Target, a fibronectin type-III domain-containing protein from Characiphysae: MSLHLDLRLTLLLIMTVSASLPGPHDVKMIAVDMDYMLQWEWNYTQLEDPVTFTSDYVFWEAQDDEGSYKRACKGSRERQCDFTHCKLPFSGTFLIRVRAEAGLQCSNWTQMRFTPDEDVLLASPSRVNVKADVDGLTLMISKSVMRDVMKLQYRVQYWERLKPEQSRNTWKCMTVHMLH
Starting binder, a 93-residue minibinder: GPSARDFIVFIHVIAKRPDGSSVVPAESFVVVIPGDDDDEVVVVAERPIRGDADDDDDDDDDDEEAIEAAMQEMAEEALDPAEEALDRLRRRR

Predicted complex (target, then binder):
Amino acid sequence: MSLHLDLRLTLLLIMTVSASLPGPHDVKMIAVDMDYMLQWEWNYTQLEDPVTFTSDYVFWEAQDDEGSYKRACKGSRERQCDFTHCKLPFSGTFLIRVRAEAGLQCSNWTQMRFTPDEDVLLASPSRVNVKADVDGLTLMISKSVMRDVMKLQYRVQYWERLKPEQSRNTWKCMTVHMLH
Amino acid sequence: GPSARDFIVFIHVIAKRPDGSSVVPAESFVVVIPGDDDDEVVVVAERPIRGDADDDDDDDDDDEEAIEAAMQEMAEEALDPAEEALDRLRRRR
């Protein structure tokens, strides 16, 4: 009598198929200054239901506590999630997770580590002004929003385009005087 | 000619935590100052410097020297984009 065994195997196969949605891949945090955007790829096309994504985060030390995860995006169709509004402490370390969802299926979480004060890039200055004087040019660099959370040092190397061997270096906060 | 006094300015930014430890990769910006009477300034390139990718624990050598070498390499890599930006600017002007 193998009928019960066949039914059990059929039920196991149905359950495993329903849980096999592929997860997001190439998950990365694009972090410039204090603007954070999680991005991923997902290219599976054989679904009857539309795919959506859910992402959340937790302090790295609390990653084993499922109740501590905080939601960033839920049920979004975009391959990205804006983390800027989560107000992650700049000095913290976080486990970031994203998964795909379609109908009754969901994927495993794909996860990454994010440490803002190690991982961010600085934005270019929003404005740079030049003033001429008798001895040269003064370059004034706009303030970075990152000044409130980091110490910023500027090293400036400059030269006339046609005289690159006359390059000069200086260390300044926001204003550079360049000689003629 | 109008390009006789063009300046190329390479700006390296080193970001440190408030306690002085360096943790954020340095950024660089290339600024082109055309030599004509316009005050038009163009930010050309942003290139991250890989911080201390290889940490050598048995050597107390000055980390400033390693940072300086990385900045010099990045400055050399930015020369072609800066020249291309000047060429684009001159084609429209």

The site centers on a target strand running from Gln153 to Glu160. The binder's first strand, Arg5 to Arg17, lies along it, and backbone hydrogen bonds pair the two. Between those pairings, the binder's Phe7, Val9, Ile11 and Val13 reach hydrophobic target residues such as Leu137, Leu139, Tyr158 and Leu122. The binder's second strand faces the target loop from Val120 to Pro125. At one end of the site, the binder's Asp6 and Glu83 meet the target's Arg161; at the other, its Arg17 meets the target's Asp117 and Glu118.

Verdicts on binding all rest on a computed estimate of the interface, and the structures are modelled too; nothing here is measured. Each variant is compared with the template, the best design so far, which at first is the starting binder. A variant predicted to be better becomes the new template.

## Val23Thr

Q: Would the Val23Thr variant bind the target better or worse than the template?

A: Neither; it is predicted to be about the same. Val23, on the binder's second strand, rests against the target's Asp117. Thr23 makes no steady contact, while the binder's Arg17 now packs against Asp117. Threonine is close to valine in size but more polar, and the contact it gives up is probably too small to matter much.

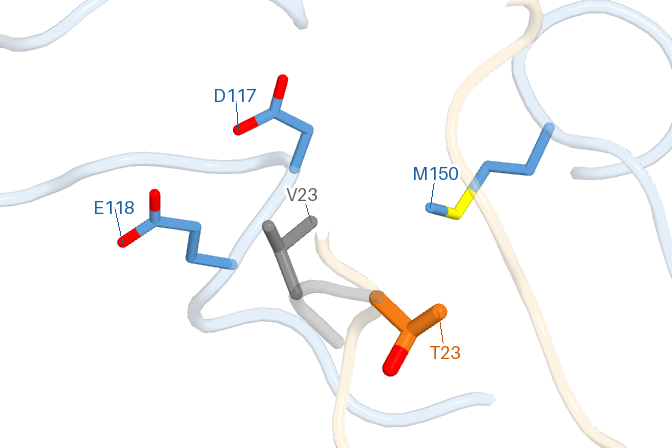
Val23Thr, with the old side chain in gray, the new one in orange, and the target's Asp117, Glu118 and Met150 in blue. Dashes in these pictures mark polar contacts in a single prediction; the description keeps to bonds found in a majority of the models.

## Asp6Gln

Q: Tighter or looser binding after Asp6Gln, on the same template?

A: Neither, really, by the prediction. Asp6 sits on the first strand, pairs with the target's Arg161 through the backbone, and forms a salt bridge with it. Gln6 keeps the backbone pairing and swaps the salt bridge for a side-chain hydrogen bond to Arg161. Glutamine has no charge but is still polar, which may be enough here.

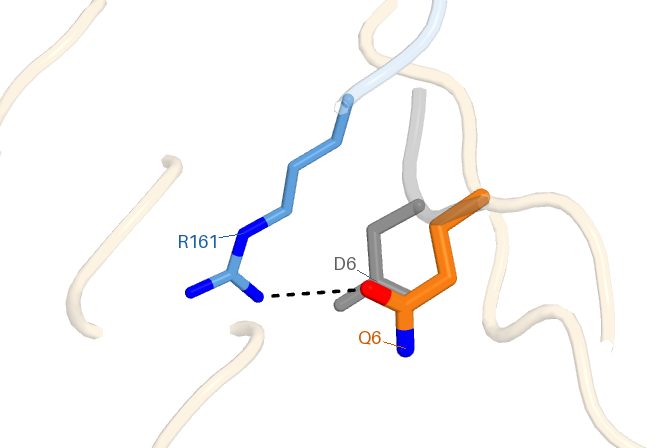
Asp6Gln beside the target's Arg161.

## Val9Ile

Q: Does the binder bind the target better with Val9Ile?

A: No, about the same is expected. Val9, mid-strand, packs on the target's Tyr158. The larger Ile9 keeps that contact and adds Val130. Elsewhere, the model loses two salt bridges, from the binder's Arg5 to Glu160 and from its Asp6 to Arg161. The extra hydrophobic contact may simply be offset by those losses.

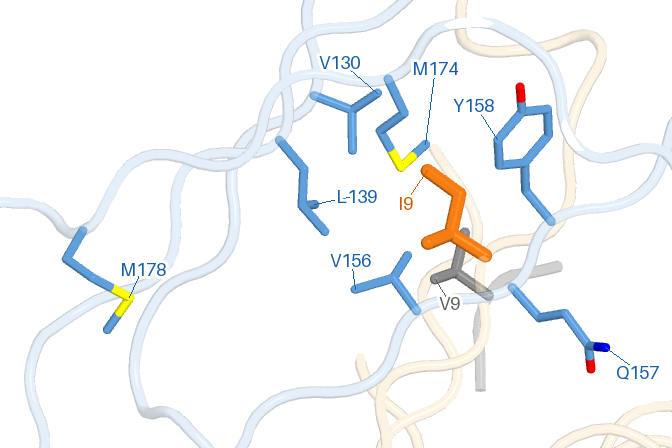
Val9Ile among the target's Val130, Leu139, Val156, Gln157, Tyr158, Met174 and Met178.

## Glu27Leu + Glu46Leu

Q: Does the Glu27Leu + Glu46Leu variant still hold onto the target as well as before?

A: Yes, and it is predicted to do better. Glu27, on the second strand, packs on the target's Leu121 and Leu122, and its side chain hydrogen-bonds to the backbone of Leu122. Leu27 keeps only the packing on Leu122. Glu46, in a loop, gives up a hydrogen bond to Ser124, and Leu46 finds no steady contact in its place.

The contact list therefore shows no obvious gain. One likely factor is that an uncharged, hydrophobic side chain suits Leu122 better than a charged one. The mutations came together, so neither can be credited alone. Both are carried forward in the new template.

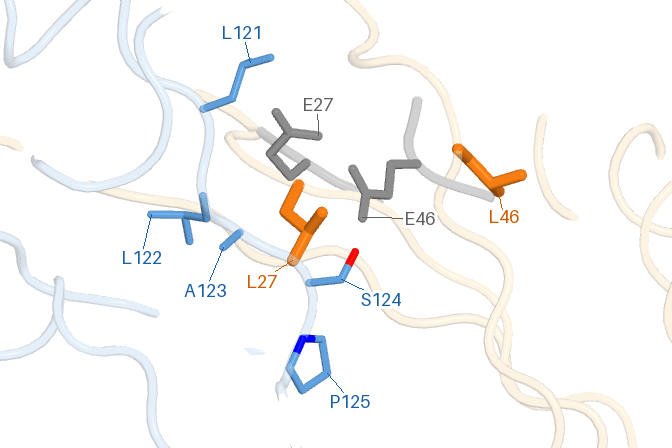
Glu27Leu and Glu46Leu near the target's Leu121, Leu122, Ala123, Ser124 and Pro125.

## Ile8Ser

Q: What is the net effect on binding when the new template is altered to give the Ile8Ser variant?

A: A net loss in predicted binding. Ile8, on the first strand, pairs with the target's Trp159 through the backbone and packs on both Trp159 and Arg161. Ser8 keeps the pairing and some packing on Trp159 but loses Arg161. The binder's Asp6 also loses its salt bridge with Arg161. Serine is small and polar, so it probably covers this patch poorly. The template keeps Ile8.

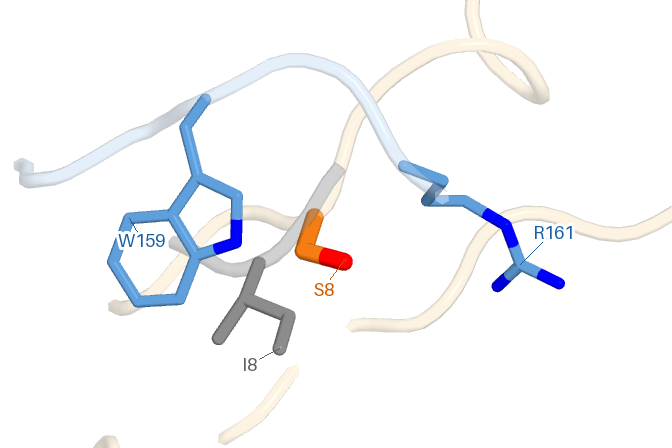
Ile8Ser against the target's Trp159 and Arg161.

## Lys16Gln + Ile33Ala

Q: Would the Lys16Gln + Ile33Ala variant bind the target better or worse than the template?

A: About the same, according to the prediction. Lys16, near the end of the first strand, touches the target's Lys151 only through a backbone hydrogen bond, and Gln16 keeps it. On the second strand, Ile33 packs on the target's Val130, and the smaller Ala33 still does. With both original contacts retained, a small effect is plausible.

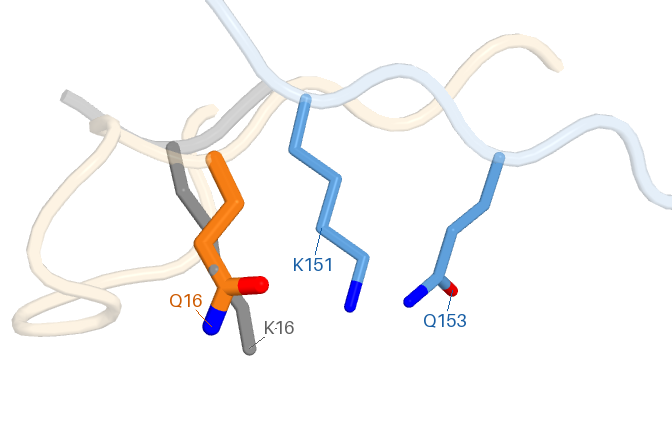
Lys16Gln beside the target's Lys151 and Gln153.

## Leu27Ile + Asp38Asn

Q: Tighter or looser binding after Leu27Ile + Asp38Asn?

A: Neither is predicted. Ile27 packs on the target's Leu122 just as Leu27 does. Asp38, in a loop, only grazes Val130 and Ala132, and Asn38 grazes Ala132 alone. Leucine and isoleucine are equally large and hydrophobic, so the spot beside Leu122 probably accepts either.

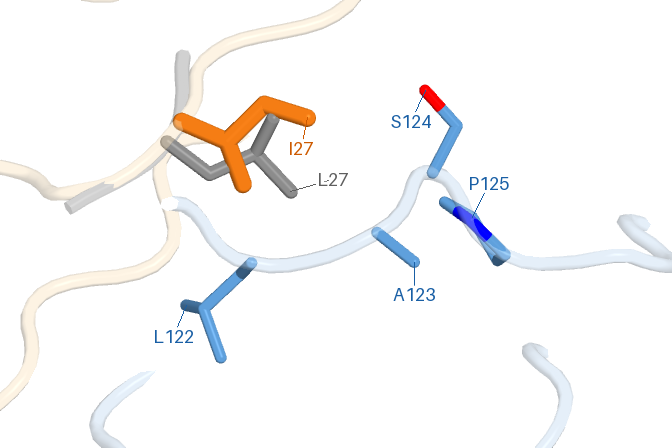
Leu27Ile near the target's Leu122, Ala123, Ser124 and Pro125.

## Pro48Arg

Q: Does the binder bind the target better with Pro48Arg?

A: No, it is expected to bind about the same. Pro48, in a loop, packs on the target's Leu121. Arg48 keeps that contact, and its side chain adds a hydrogen bond to the backbone of Asp119. Meanwhile the binder's Arg17 stops packing on Asp117, and its Phe7 loses Trp159. The new bond may be paid for by these losses.

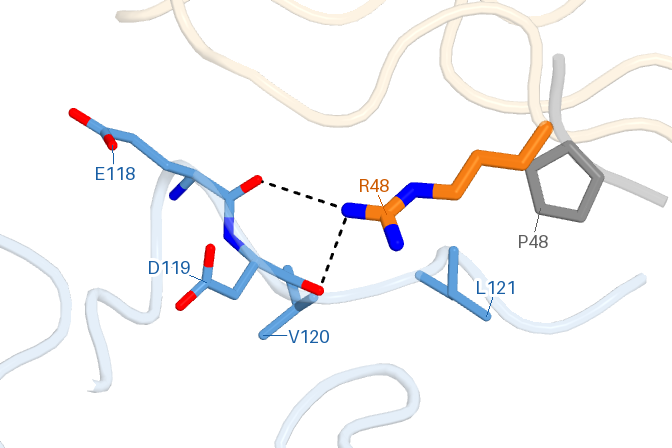
Pro48Arg near the target's Glu118, Asp119, Val120 and Leu121.

## Gln72Asn

Q: Does the Gln72Asn variant still hold onto the target as well as before?

A: Yes, just as well, by the prediction. Gln72, on the binder's helix, hydrogen-bonds to the target's Gln157, and so does Asn72. Asparagine is shorter but carries the same amide group, which probably explains why the bond survives.

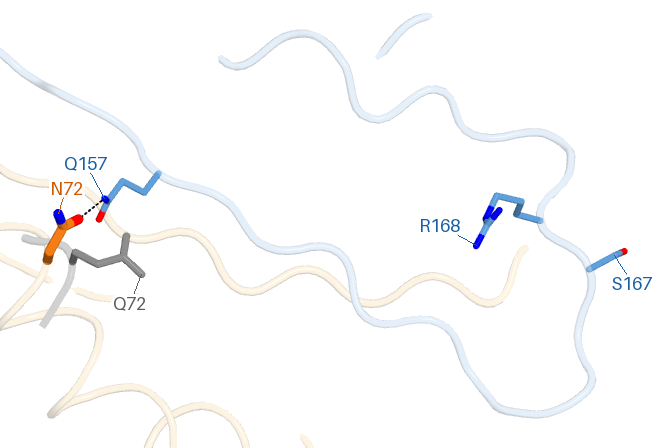
Gln72Asn near the target's Gln157, Ser167 and Arg168.

## Lys16Tyr

Q: What is the net effect on binding when the template is altered to give the Lys16Tyr variant?

A: No net effect is predicted. Tyr16 keeps the backbone hydrogen bond to the target's Lys151, then adds packing on Lys151 and Gln153 and a hydrogen bond to Gln153. Against that, the binder's Phe7 loses Trp159, while its Ile8 and Glu83 stop packing on Arg161. The aromatic ring brings new contacts, but they may only balance what slips away elsewhere.

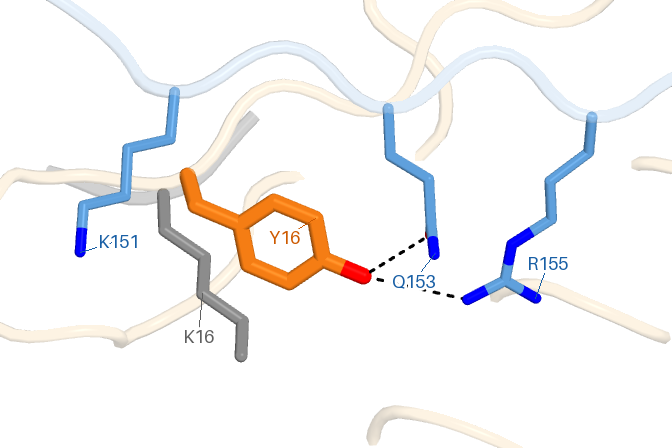
Lys16Tyr beside the target's Lys151, Gln153 and Arg155.

## Ile8Leu + Pro18Phe

Q: Would the Ile8Leu + Pro18Phe variant bind the target better or worse than the template?

A: Neither; the two are predicted to be about equal. Leu8 keeps every contact of Ile8: the backbone pairing with the target's Trp159 and the packing on Trp159 and Arg161. Pro18, in the loop after the first strand, only brushes Val149, whereas Phe18 packs on Asp148, Val149, Met150 and Lys151. The contacts don't explain why this added packing brings no predicted gain.

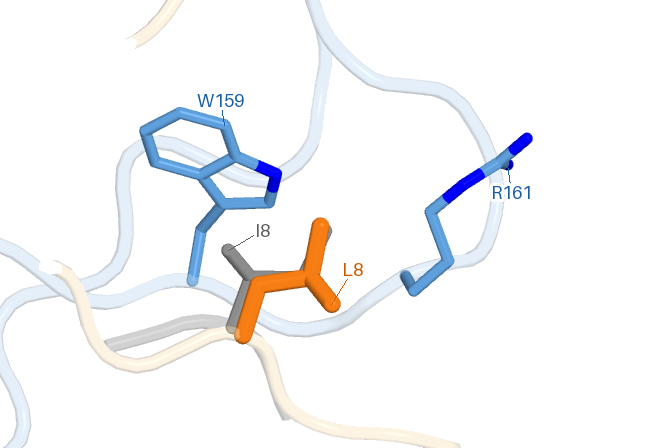
Ile8Leu against the target's Trp159 and Arg161.

## Lys16Met + Val31Phe

Q: Tighter or looser binding after Lys16Met + Val31Phe?

A: Looser, by the prediction. Yet both new side chains touch more of the target. Met16 packs on Lys151 and Gln153, and Phe31, on the second strand, reaches Val130 and Leu139 as well as Val31's original partner, Val128. The binder's Phe29 loses Ile141, and its Val43 loses Val128. The much bulkier Phe31 may push these neighbors aside, but the pair was not tried apart, so the cause stays open. The template is unchanged.

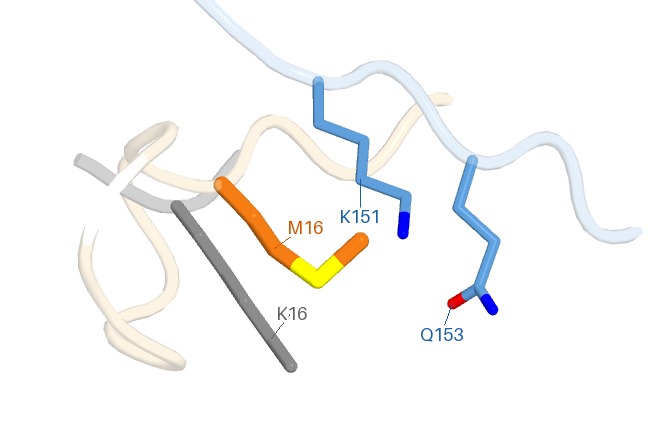
Lys16Met beside the target's Lys151 and Gln153.

## Asp6Glu + Val9Asp

Q: Does the binder bind the target better with Asp6Glu + Val9Asp?

A: No, far worse is predicted. In the template, Asp6 bonds with the target's Arg161 and Val9 lies in the hydrophobic stretch by Tyr158. For the variant, the model cannot place the binder reliably, so there are no new contacts to compare. A charged Asp9 is probably a poor fit among hydrophobic neighbors, though the blame cannot be split between the two mutations.

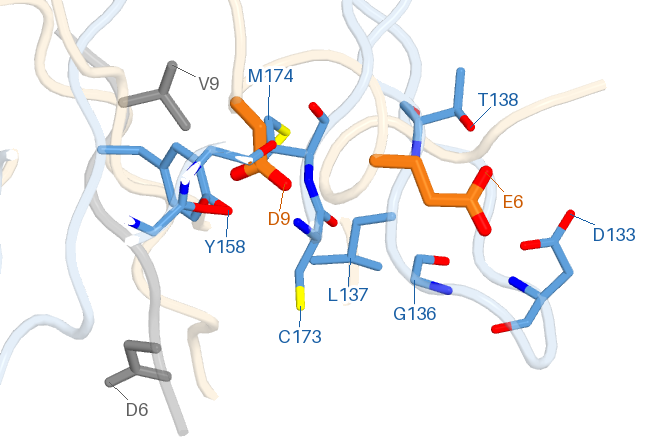
Val9Asp and Asp6Glu, with the variant laid onto the earlier design's pose, near the target's Asp133, Gly136, Leu137, Thr138, Tyr158, Thr170, Trp171, Cys173 and Met174.

## Phe7Trp + Lys16Gln

Q: Does the Phe7Trp + Lys16Gln variant still hold onto the target as well as before?

A: Yes, about as well, the prediction says. Phe7, on the first strand, packs on the target's Tyr158, Trp159 and Glu160. Trp7 keeps all three and adds Leu137, while Gln16 keeps the backbone bond to Lys151. Both residues at position 7 are large and aromatic, which likely explains the similar result.

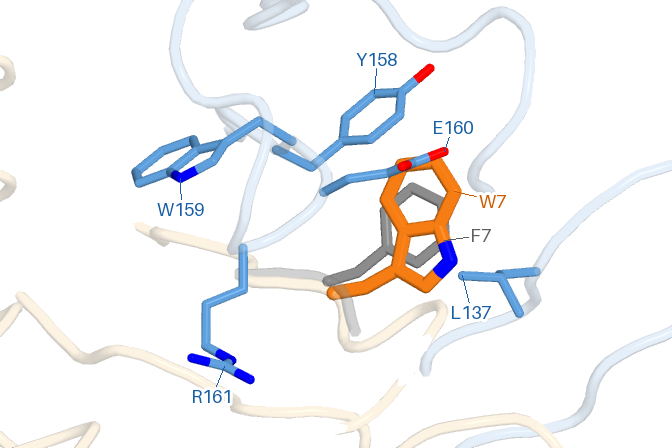
Phe7Trp among the target's Leu137, Tyr158, Trp159, Glu160 and Arg161.

## Pro25Leu

Q: What is the net effect on binding when the template is altered to give the Pro25Leu variant?

A: A large net gain in predicted binding. Pro25, on the second strand, has no steady contact with the target, but Leu25 packs on Leu122. The whole pose shifts too. The binder's Arg17 gains a side-chain hydrogen bond to the backbone of Val120, and its Pro18 packs on Asp117 and Glu118. In exchange, Phe7 loses Trp159, and Asp6 and Ile8 stop packing on Arg161. The new hydrophobic contact with Leu122 is a likely contributor, though the shift makes its share hard to judge. Leu25 joins Leu27 and Leu46 in the template.

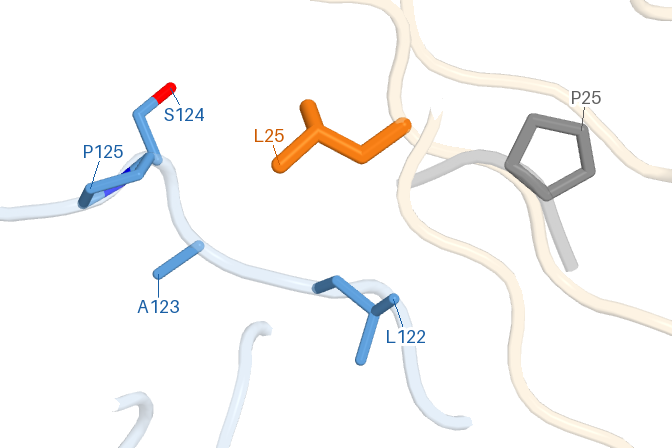
Pro25Leu, with the old binder laid onto the new pose, near the target's Leu122, Ala123, Ser124 and Pro125.

## What this target wants

The last variant is the overall best, with Pro25Leu, Glu27Leu and Glu46Leu together, and it is predicted to bind far better than the starting design.
Final binder: GPSARDFIVFIHVIAKRPDGSSVVLALSFVVVIPGDDDDEVVVVALRPIRGDADDDDDDDDDDEEAIEAAMQEMAEEALDPAEEALDRLRRRR

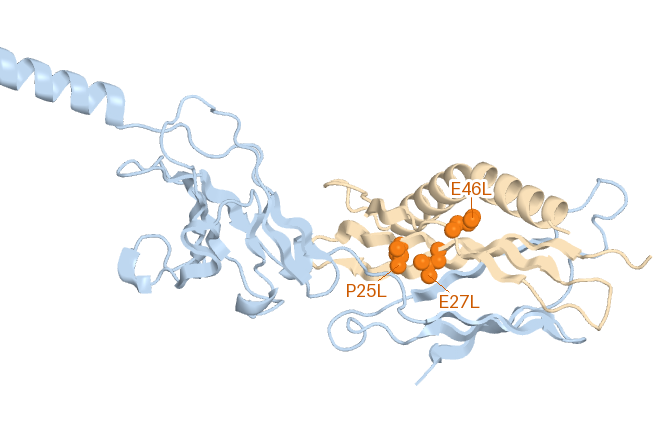
The whole final complex, with the target in pale blue, the binder in pale orange, and the side chains that differ from the start as orange spheres.

The predictions favor a first strand that stays paired with the target's Gln153 to Arg161 and keeps its hydrophobic side chains. Position 7 accepts a large aromatic, Phe or Trp. Position 8 wants a bulky hydrophobic, Ile or Leu, over Trp159; Ser is predicted to weaken binding. Position 9 accepts Val or Ile, and Asp there is best avoided, although it was tried only alongside Asp6Glu.

On the second strand, the predictions favor hydrophobic side chains facing Leu122: Leu at position 25, and Leu or Ile at position 27. The case against Glu27 is less certain, because it changed together with Glu46. Phe31 is a risk, though it was tested only with Met16.

At the edges, polar and charged partners fit. Asp6 or Gln6 can bond with Arg161, Glu83 forms a salt bridge with it, and Arg17 suits the acidic end near Glu118. Position 16 is forgiving: Lys, Gln and Tyr are all predicted to do about equally well, so extra contacts there are no promise of tighter binding.